# A Helical Minibinder Against Paenibacillus 8-oxo-dGTP Diphosphatase

The starting design was a 93-residue minibinder that laid its third and fourth helices against 8-oxo-dGTP diphosphatase from Paenibacillus.

Target sequence: MIAYTICFIRRGSQILMLNRERASWMGCWNGIGGKLEPGETPRASMLRELREETGMKTDALRFKGLVTWRIDGAKYGGMYAYMAEADESRAYDTPVKTEEGILDWKETAWLLDPANMGIAANVKACLASILDDPACYDHRCIYEQGKLQAHHAVPIDASLEVDEPARSSYLAQALRSYPNLAEPSVQGASSP

Starting design: SINVEEVIERLKEVKGQAENAGYKELAEYLQQLVDVLENADKRSNAEVWDLLMEIAGKAYKAAGDYEPALEVLAMVYDIMEEMFVQQETRYKN

Structure prediction before any mutation:
Amino acid sequence: MIAYTICFIRRGSQILMLNRERASWMGCWNGIGGKLEPGETPRASMLRELREETGMKTDALRFKGLVTWRIDGAKYGGMYAYMAEADESRAYDTPVKTEEGILDWKETAWLLDPANMGIAANVKACLASILDDPACYDHRCIYEQGKLQAHHAVPIDASLEVDEPARSSYLAQALRSYPNLAEPSVQGASSP
Amino acid sequence: SINVEEVIERLKEVKGQAENAGYKELAEYLQQLVDVLENADKRSNAEVWDLLMEIAGKAYKAAGDYEPALEVLAMVYDIMEEMFVQQETRYKN
Repeated sequence: MIAYTICFIRRGSQILMLNRERASWMGCWNGIGGKLEPGETPRASMLRELREETGMKTDALRFKGLVTWRIDGAKYGGMYAYMAEADESRAYDTPVKTEEGILDWKETAWLLDPANMGIAANVKACLASILDDPACYDHRCIYEQGKLQAHHAVPIDASLEVDEPARSSYLAQALRSYPNLAEPSVQGASSP
Repeated sequence: SINVEEVIERLKEVKGQAENAGYKELAEYLQQLVDVLENADKRSNAEVWDLLMEIAGKAYKAAGDYEPALEVLAMVYDIMEEMFVQQETRYKN
């Protein structure tokens, strides 16, 4: 159900962002992360993605909760959200071209600017809370026809990172809070 | 990983089924999805994402309870989710 990870690495007023767009186009900036491999815990997956995408090592990941989404009532998914502080004693100069794309330190104020159209909409909705709120949330993102229509932060226990039975129970309940997300819904077809 | 070529072929098949079943608006949206996916290398990943999200949403509403469309649209939503989170280029895969 929750198959992805995302991490925001902070260095002072900056966040390390990754743009995975092809070199000849402008893309969207996003956090570091990717898909869980079979048998991986969320934390192990996040550490692997950090090493693969940035070369960084850290034992200081902070679990910040979940970013979940319902898309058109047709898809329910999500990602485990993390934050880390960069080791300021080691230089990490950007921009850096990698096999995954372009890494660059971006000002947090630029990322949070309401007019910024260069970052993912769910990231834009939840980033301030992930950075500044000490609590863990399920950031519920409701998409309709290509647009983020609603964002709701629901408090969750930090133990949901590691307690798989509790997490499974929580997610089952969260699916029921999204009517018809886990079952086919009946919708009228448009006729000309 | 998701086989985009297989999804394109399924979309074409279901588009034809939708036309024969009288779902004209749905068939138009399914064709638009085919066009976006077949021409994805001519657009940025952000543009492909935006087009897929808009068109798939319209197709999903037009599908109602038409099971062939619901099945193939689930595959399209899986592509969109992977792009949404990972945003990998075709040349890296």

All structures and binding outcomes described here were computed by a predictive model rather than measured.

Helix 4 supplied most of the interface. Its Tyr77, Asp78 and Glu81 gathered around target Lys75, while its Phe84 and Val85 leaned on target Trp69. From helix 3, Met53 and Tyr60 met the target stretch from Ile71 to Ala74. Each step made one swap in the working design, meaning the best variant up to that point.

## 1. Loop, p.Ser44Lys

The prediction suggested that p.Ser44Lys may have left the binder about as potent as the starting design. Neither serine nor lysine kept a lasting contact with the target, although the binder shifted position. Ser44 stayed.

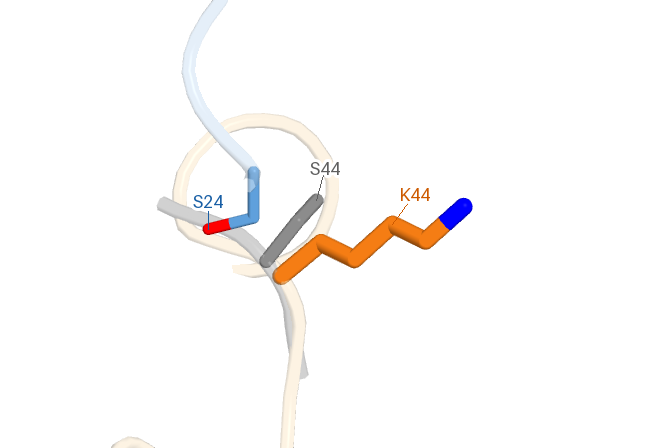
The p.Ser44Lys swap near target Ser24, with the old binder overlaid on the new pose, the old side chain gray, the new one orange and the target blue. Throughout, dashed lines are the polar contacts of just the one model drawn; a bond that most other predictions lack is treated as absent in the text.

## 2. Helix 3, p.Glu54Gln

Against the target, the p.Glu54Gln form was predicted to perform worse than the working design. Glu54 had no stable partner, yet with its neutral counterpart the binder could not be placed reliably. The contacts did not explain the loss, and the swap was dropped.

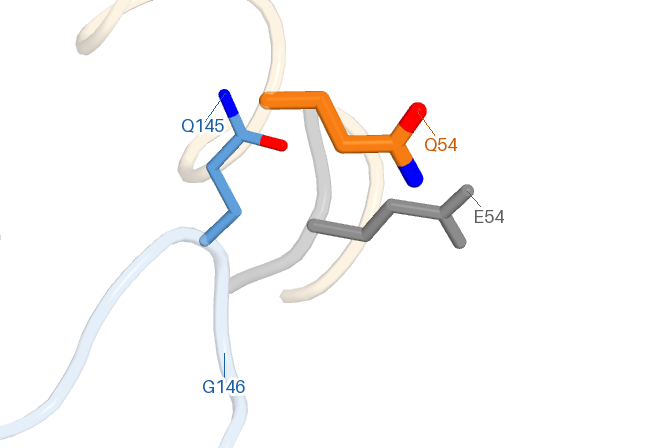
The p.Glu54Gln swap with target Gln145 and Gly146.

## 3. Helix 3, p.Trp49Leu

According to the prediction, p.Trp49Leu made the binder better at holding the target. Neither residue engaged the target consistently, but the pose moved, so the smaller leucine may have acted indirectly, through how the helices settled. Leu49 entered the working design.

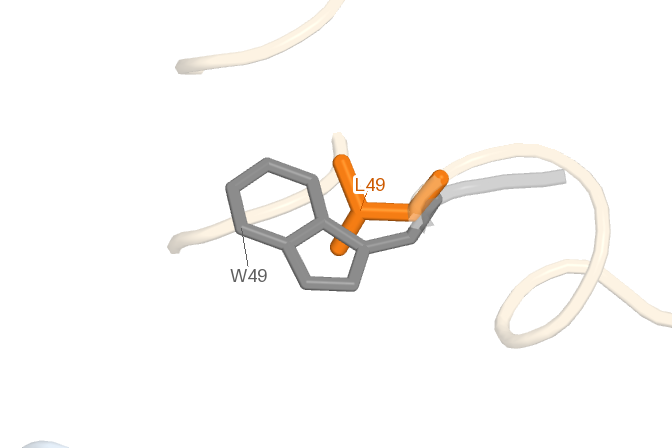
The p.Trp49Leu swap, with no target residue near enough to draw.

## 4. Helix 4, p.Glu81Asp

As modelled, p.Glu81Asp may have rendered the binder far less potent than the working design. Glu81 had rested against target Tyr4, Trp69 and Lys75, hydrogen-bonding to the tryptophan and forming a salt bridge with the lysine. The variant had no dependable pose. Aspartate keeps the charge but is one methylene shorter, which suggested that reach mattered. Glu81 was retained.

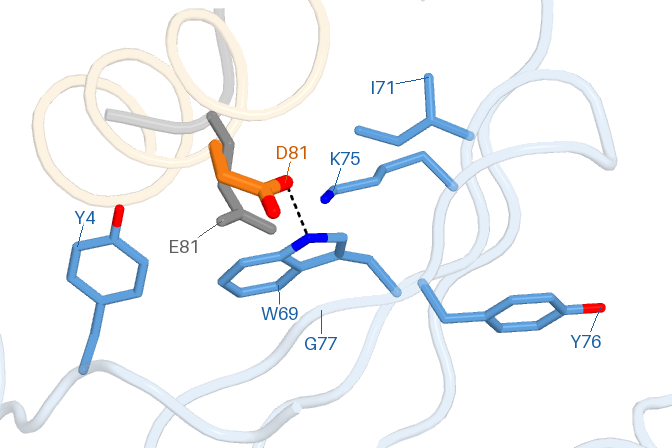
The p.Glu81Asp swap among target Tyr4, Trp69, Ile71 and Lys75.

## 5. Helix 4, p.Glu88Met

The p.Glu88Met form was computed to perform better against the target than the working design. Glu88 had sat near a like charge, target Glu100. In a shifted pose, methionine nestled against target Trp69, Met79 and Val123, and its backbone hydrogen-bonded to that of target Gly31. Binder Gln86 and Gln87 also gained contact with target Trp25. Relief of repulsion and new nonpolar packing probably both helped. Met88 was carried forward.

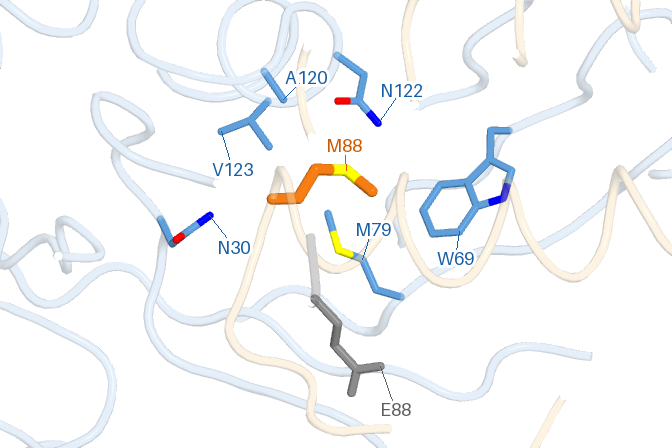
The p.Glu88Met swap with target Trp69, Met79 and Val123, the old binder overlaid on the new pose.

## 6. Helix 3, p.Lys58Ser

By the prediction, p.Lys58Ser made the binder about as good as before at holding the target. Lysine had only grazed target Gln145, whereas serine hydrogen-bonded to it, and binder Glu54 gained a backbone hydrogen bond with the same residue. Binder Met53, however, lost its packing against target Tyr143, perhaps cancelling the benefit. Lys58 stayed.

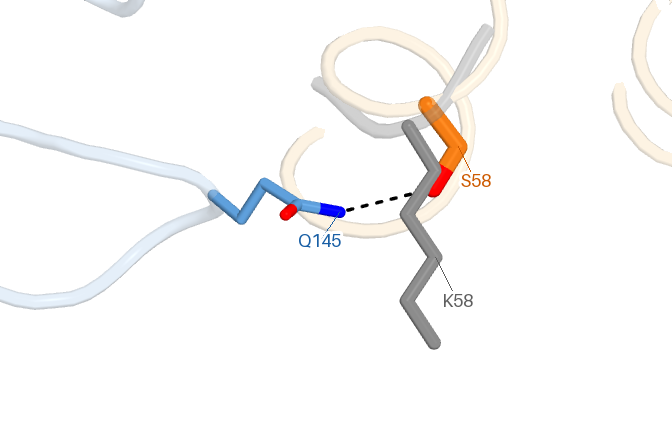
The p.Lys58Ser swap beside target Gln145.

## 7. Helix 3, p.Gly57His

The model indicated that p.Gly57His may have made the binder far less potent than the working design. Gly57 had lain just within reach of target Asp72 and Gln145, and with histidine no convincing complex emerged. The ring may have lacked room where the helix passed close to the target. Glycine was kept.

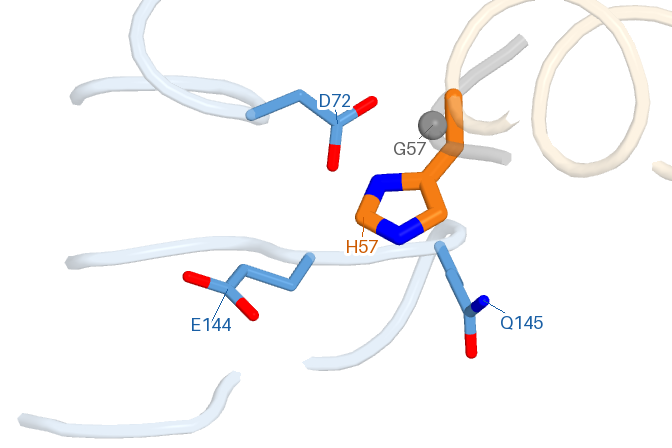
The p.Gly57His swap with target Asp72, Glu144 and Gln145.

## 8. Helix 4, p.Gln87Phe

Against the target, the p.Gln87Phe form was expected to fare worse than the working design. Glutamine had lain against target Trp25 and made a backbone hydrogen bond with target Asn30. Phenylalanine merely brushed target Asn30 and Ala120. The pose shifted, parting binder Asn45 from target Ser24 and breaking the backbone hydrogen bond from binder Gln86 to target Arg20. A new salt bridge from binder Glu82 to target Lys35 apparently did not compensate, and Gln87 remained.

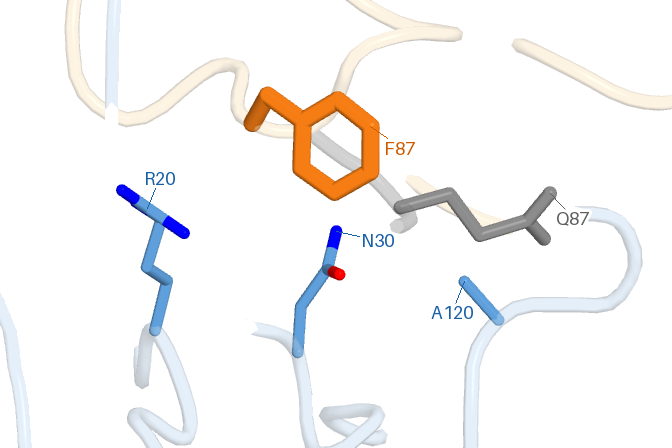
The p.Gln87Phe swap with target Arg20, Asn30 and Ala120, the old binder overlaid on the new pose.

## 9. C-terminal loop, p.Lys92Gln

According to the prediction, p.Lys92Gln made the binder far worse at holding the target. Lysine had rested on target Glu100, while glutamine lay against target Gly118 instead. As in the previous step, links to target Ser24 and Arg20 were lost and a salt bridge to target Lys35 appeared. A positive charge beside Glu100 plausibly helped anchor the binder's tail, and Lys92 was retained.

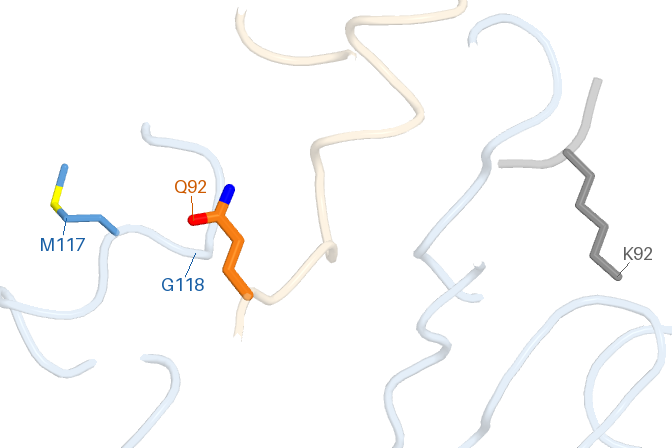
The p.Lys92Gln swap with target Met117 and Gly118, the old binder overlaid on the new pose.

## 10. Helix 4, p.Tyr77Met

As computed, p.Tyr77Met may have left the binder much less potent than the working design. Tyrosine had covered target Ile71, Asp72, Ala74 and Lys75 and hydrogen-bonded to Asp72. The variant found no reliable placement, possibly because methionine offers neither a flat ring nor a hydroxyl. The swap was set aside.

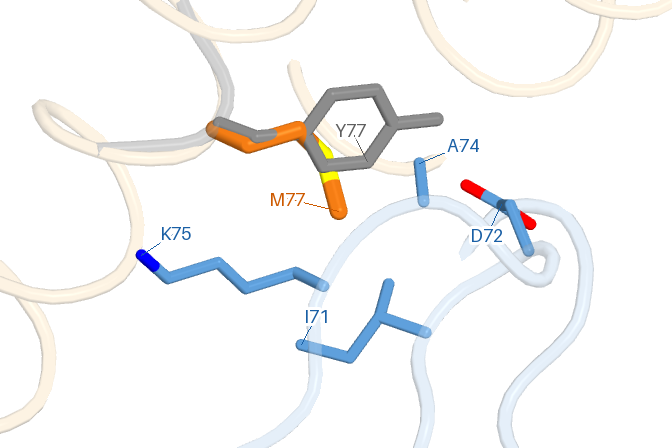
The p.Tyr77Met swap with target Ile71, Asp72, Ala74 and Lys75, the variant overlaid on the earlier pose.

## 11. Helix 4, p.Met80Ile

The p.Met80Ile form was predicted to perform far better against the target than the working design. Both residues only skimmed target Ile71, so local contacts did not explain the gain. Farther along, binder Thr89 acquired hydrogen bonds to the backbone of target Thr5 and Gly34. The branched isoleucine may have adjusted the binder's own packing and so helped seat the tail. Ile80 joined the working design.

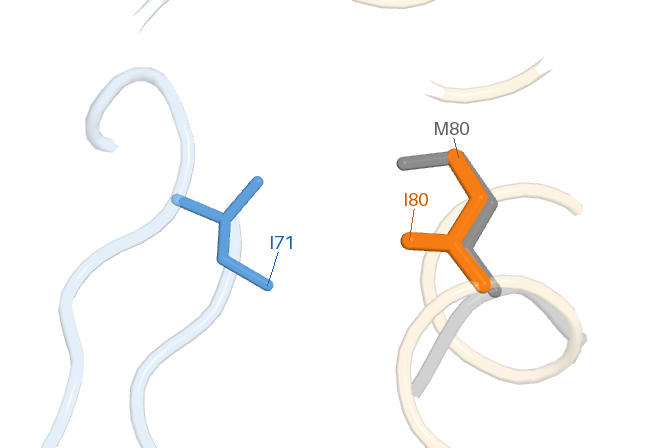
The p.Met80Ile swap beside target Ile71.

## 12. Helix 4, p.Tyr77Ala

In the prediction, p.Tyr77Ala made the binder far worse at holding the target. The swap removed the ring that had spanned target Ile71 to Lys75, along with the hydroxyl, and left the pose uncertain. A methyl group was presumably too small to cover that surface. Tyr77 stayed.

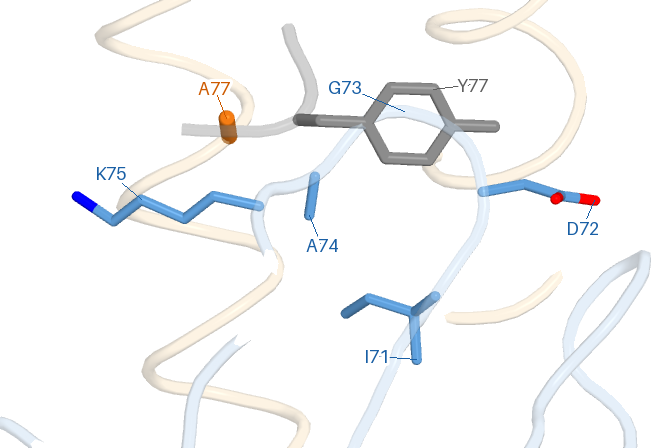
The p.Tyr77Ala swap facing target residues Ile71 through Lys75.

## 13. Helix 4, p.Tyr77Trp

The model suggested that p.Tyr77Trp may have rendered the binder far less potent than the working design. Tryptophan still met target Ile71, Ala74 and Lys75 but lost the packing and hydrogen bond with target Asp72. Binder Glu81 also left target Trp69 and hydrogen-bonded to target Tyr4. Taken with methionine and alanine, this implied that the site favored tyrosine's particular size and hydroxyl, and tyrosine was kept.

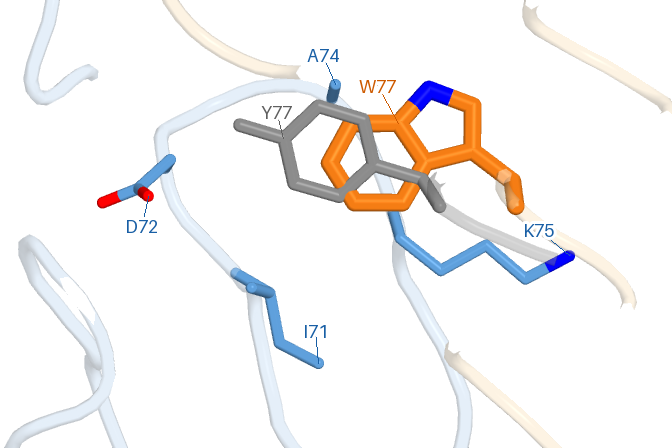
The p.Tyr77Trp swap with target Ile71, Asp72, Ala74 and Lys75.

## 14. Helix 4, p.Glu81Asp

Now alongside binder Ile80 and Met88, the p.Glu81Asp form was computed to perform far worse than the working design. Aspartate kept the hydrogen bond to target Trp69 and still touched target Lys75, but lost the packing on the former and the salt bridge with the latter. Binder Thr89 also gave up its bonds to target Thr5 and Gly34. Shorter reach again seemed the likely cause, and Glu81 remained.

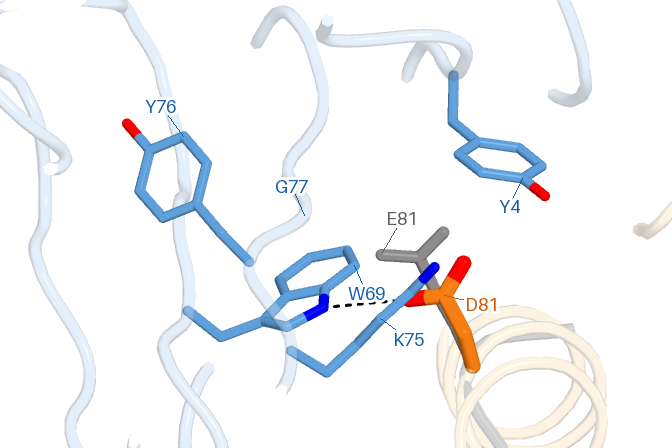
The p.Glu81Asp swap with target Tyr4, Trp69 and Lys75.

## 15. Helix 4, p.Met88Leu

According to the prediction, p.Met88Leu made the binder far worse at holding the target. Methionine had fitted among target Trp69, Met79, Ala120 and Val123, with a backbone hydrogen bond to target Gly31. Leucine only grazed target Arg20 in a shifted pose, and binder Asn45 parted from target Ser24 and Trp25. Since both side chains are nonpolar, the pocket probably favored methionine's long, unbranched shape. Met88 stayed.

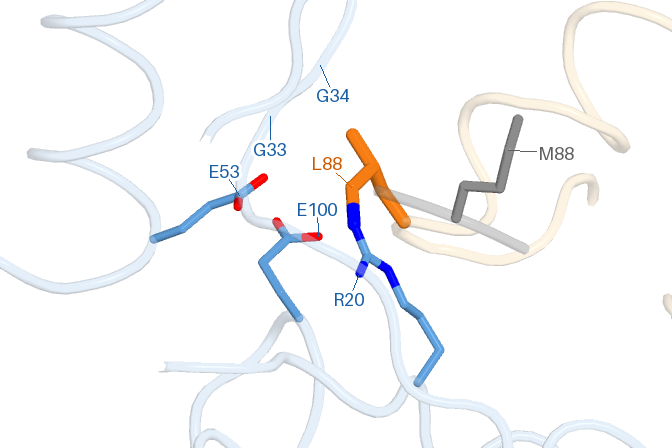
The p.Met88Leu swap with target Arg20, Gly33, Gly34, Glu53 and Glu100, the old binder overlaid on the new pose.

## The resulting design and what the predictions favored

The best design combined p.Trp49Leu, p.Met80Ile and p.Glu88Met. It was predicted to bind far better than the start, with a confidently modelled interface.

Final design: SINVEEVIERLKEVKGQAENAGYKELAEYLQQLVDVLENADKRSNAEVLDLLMEIAGKAYKAAGDYEPALEVLAMVYDIIEEMFVQQMTRYKN

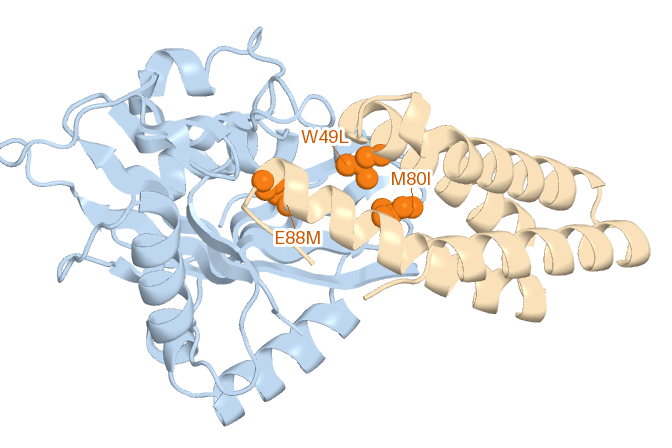
The whole final complex, with the target pale blue, the binder pale orange and the side chains that differ from the start as orange spheres.

The predictions favored an interface carried by binder helix 4 and its tail. Position 77 called for tyrosine, to cover target Ile71 to Lys75 and bond to Asp72. Position 81 called for glutamate, long enough to engage both target Trp69 and Lys75, and position 88 for methionine in the nonpolar pocket. Glutamine at 87 suited target Trp25, and lysine at 92 suited target Glu100. In the final model, binder Thr89 also bonded to the target backbone and binder Arg90 formed salt bridges with target Glu49, Glu52 and Glu53, though neither position was varied.

Away from close contact, the predictions preferred leucine at binder position 49, glutamate at 54 and especially isoleucine at 80, while the swaps at 44 and 58 mattered little. They disfavored a bulky ring at 57 or 87, every tested substitute for Tyr77, a shortened acid at 81, an acidic or branched side chain at 88, and loss of the positive charge at 92.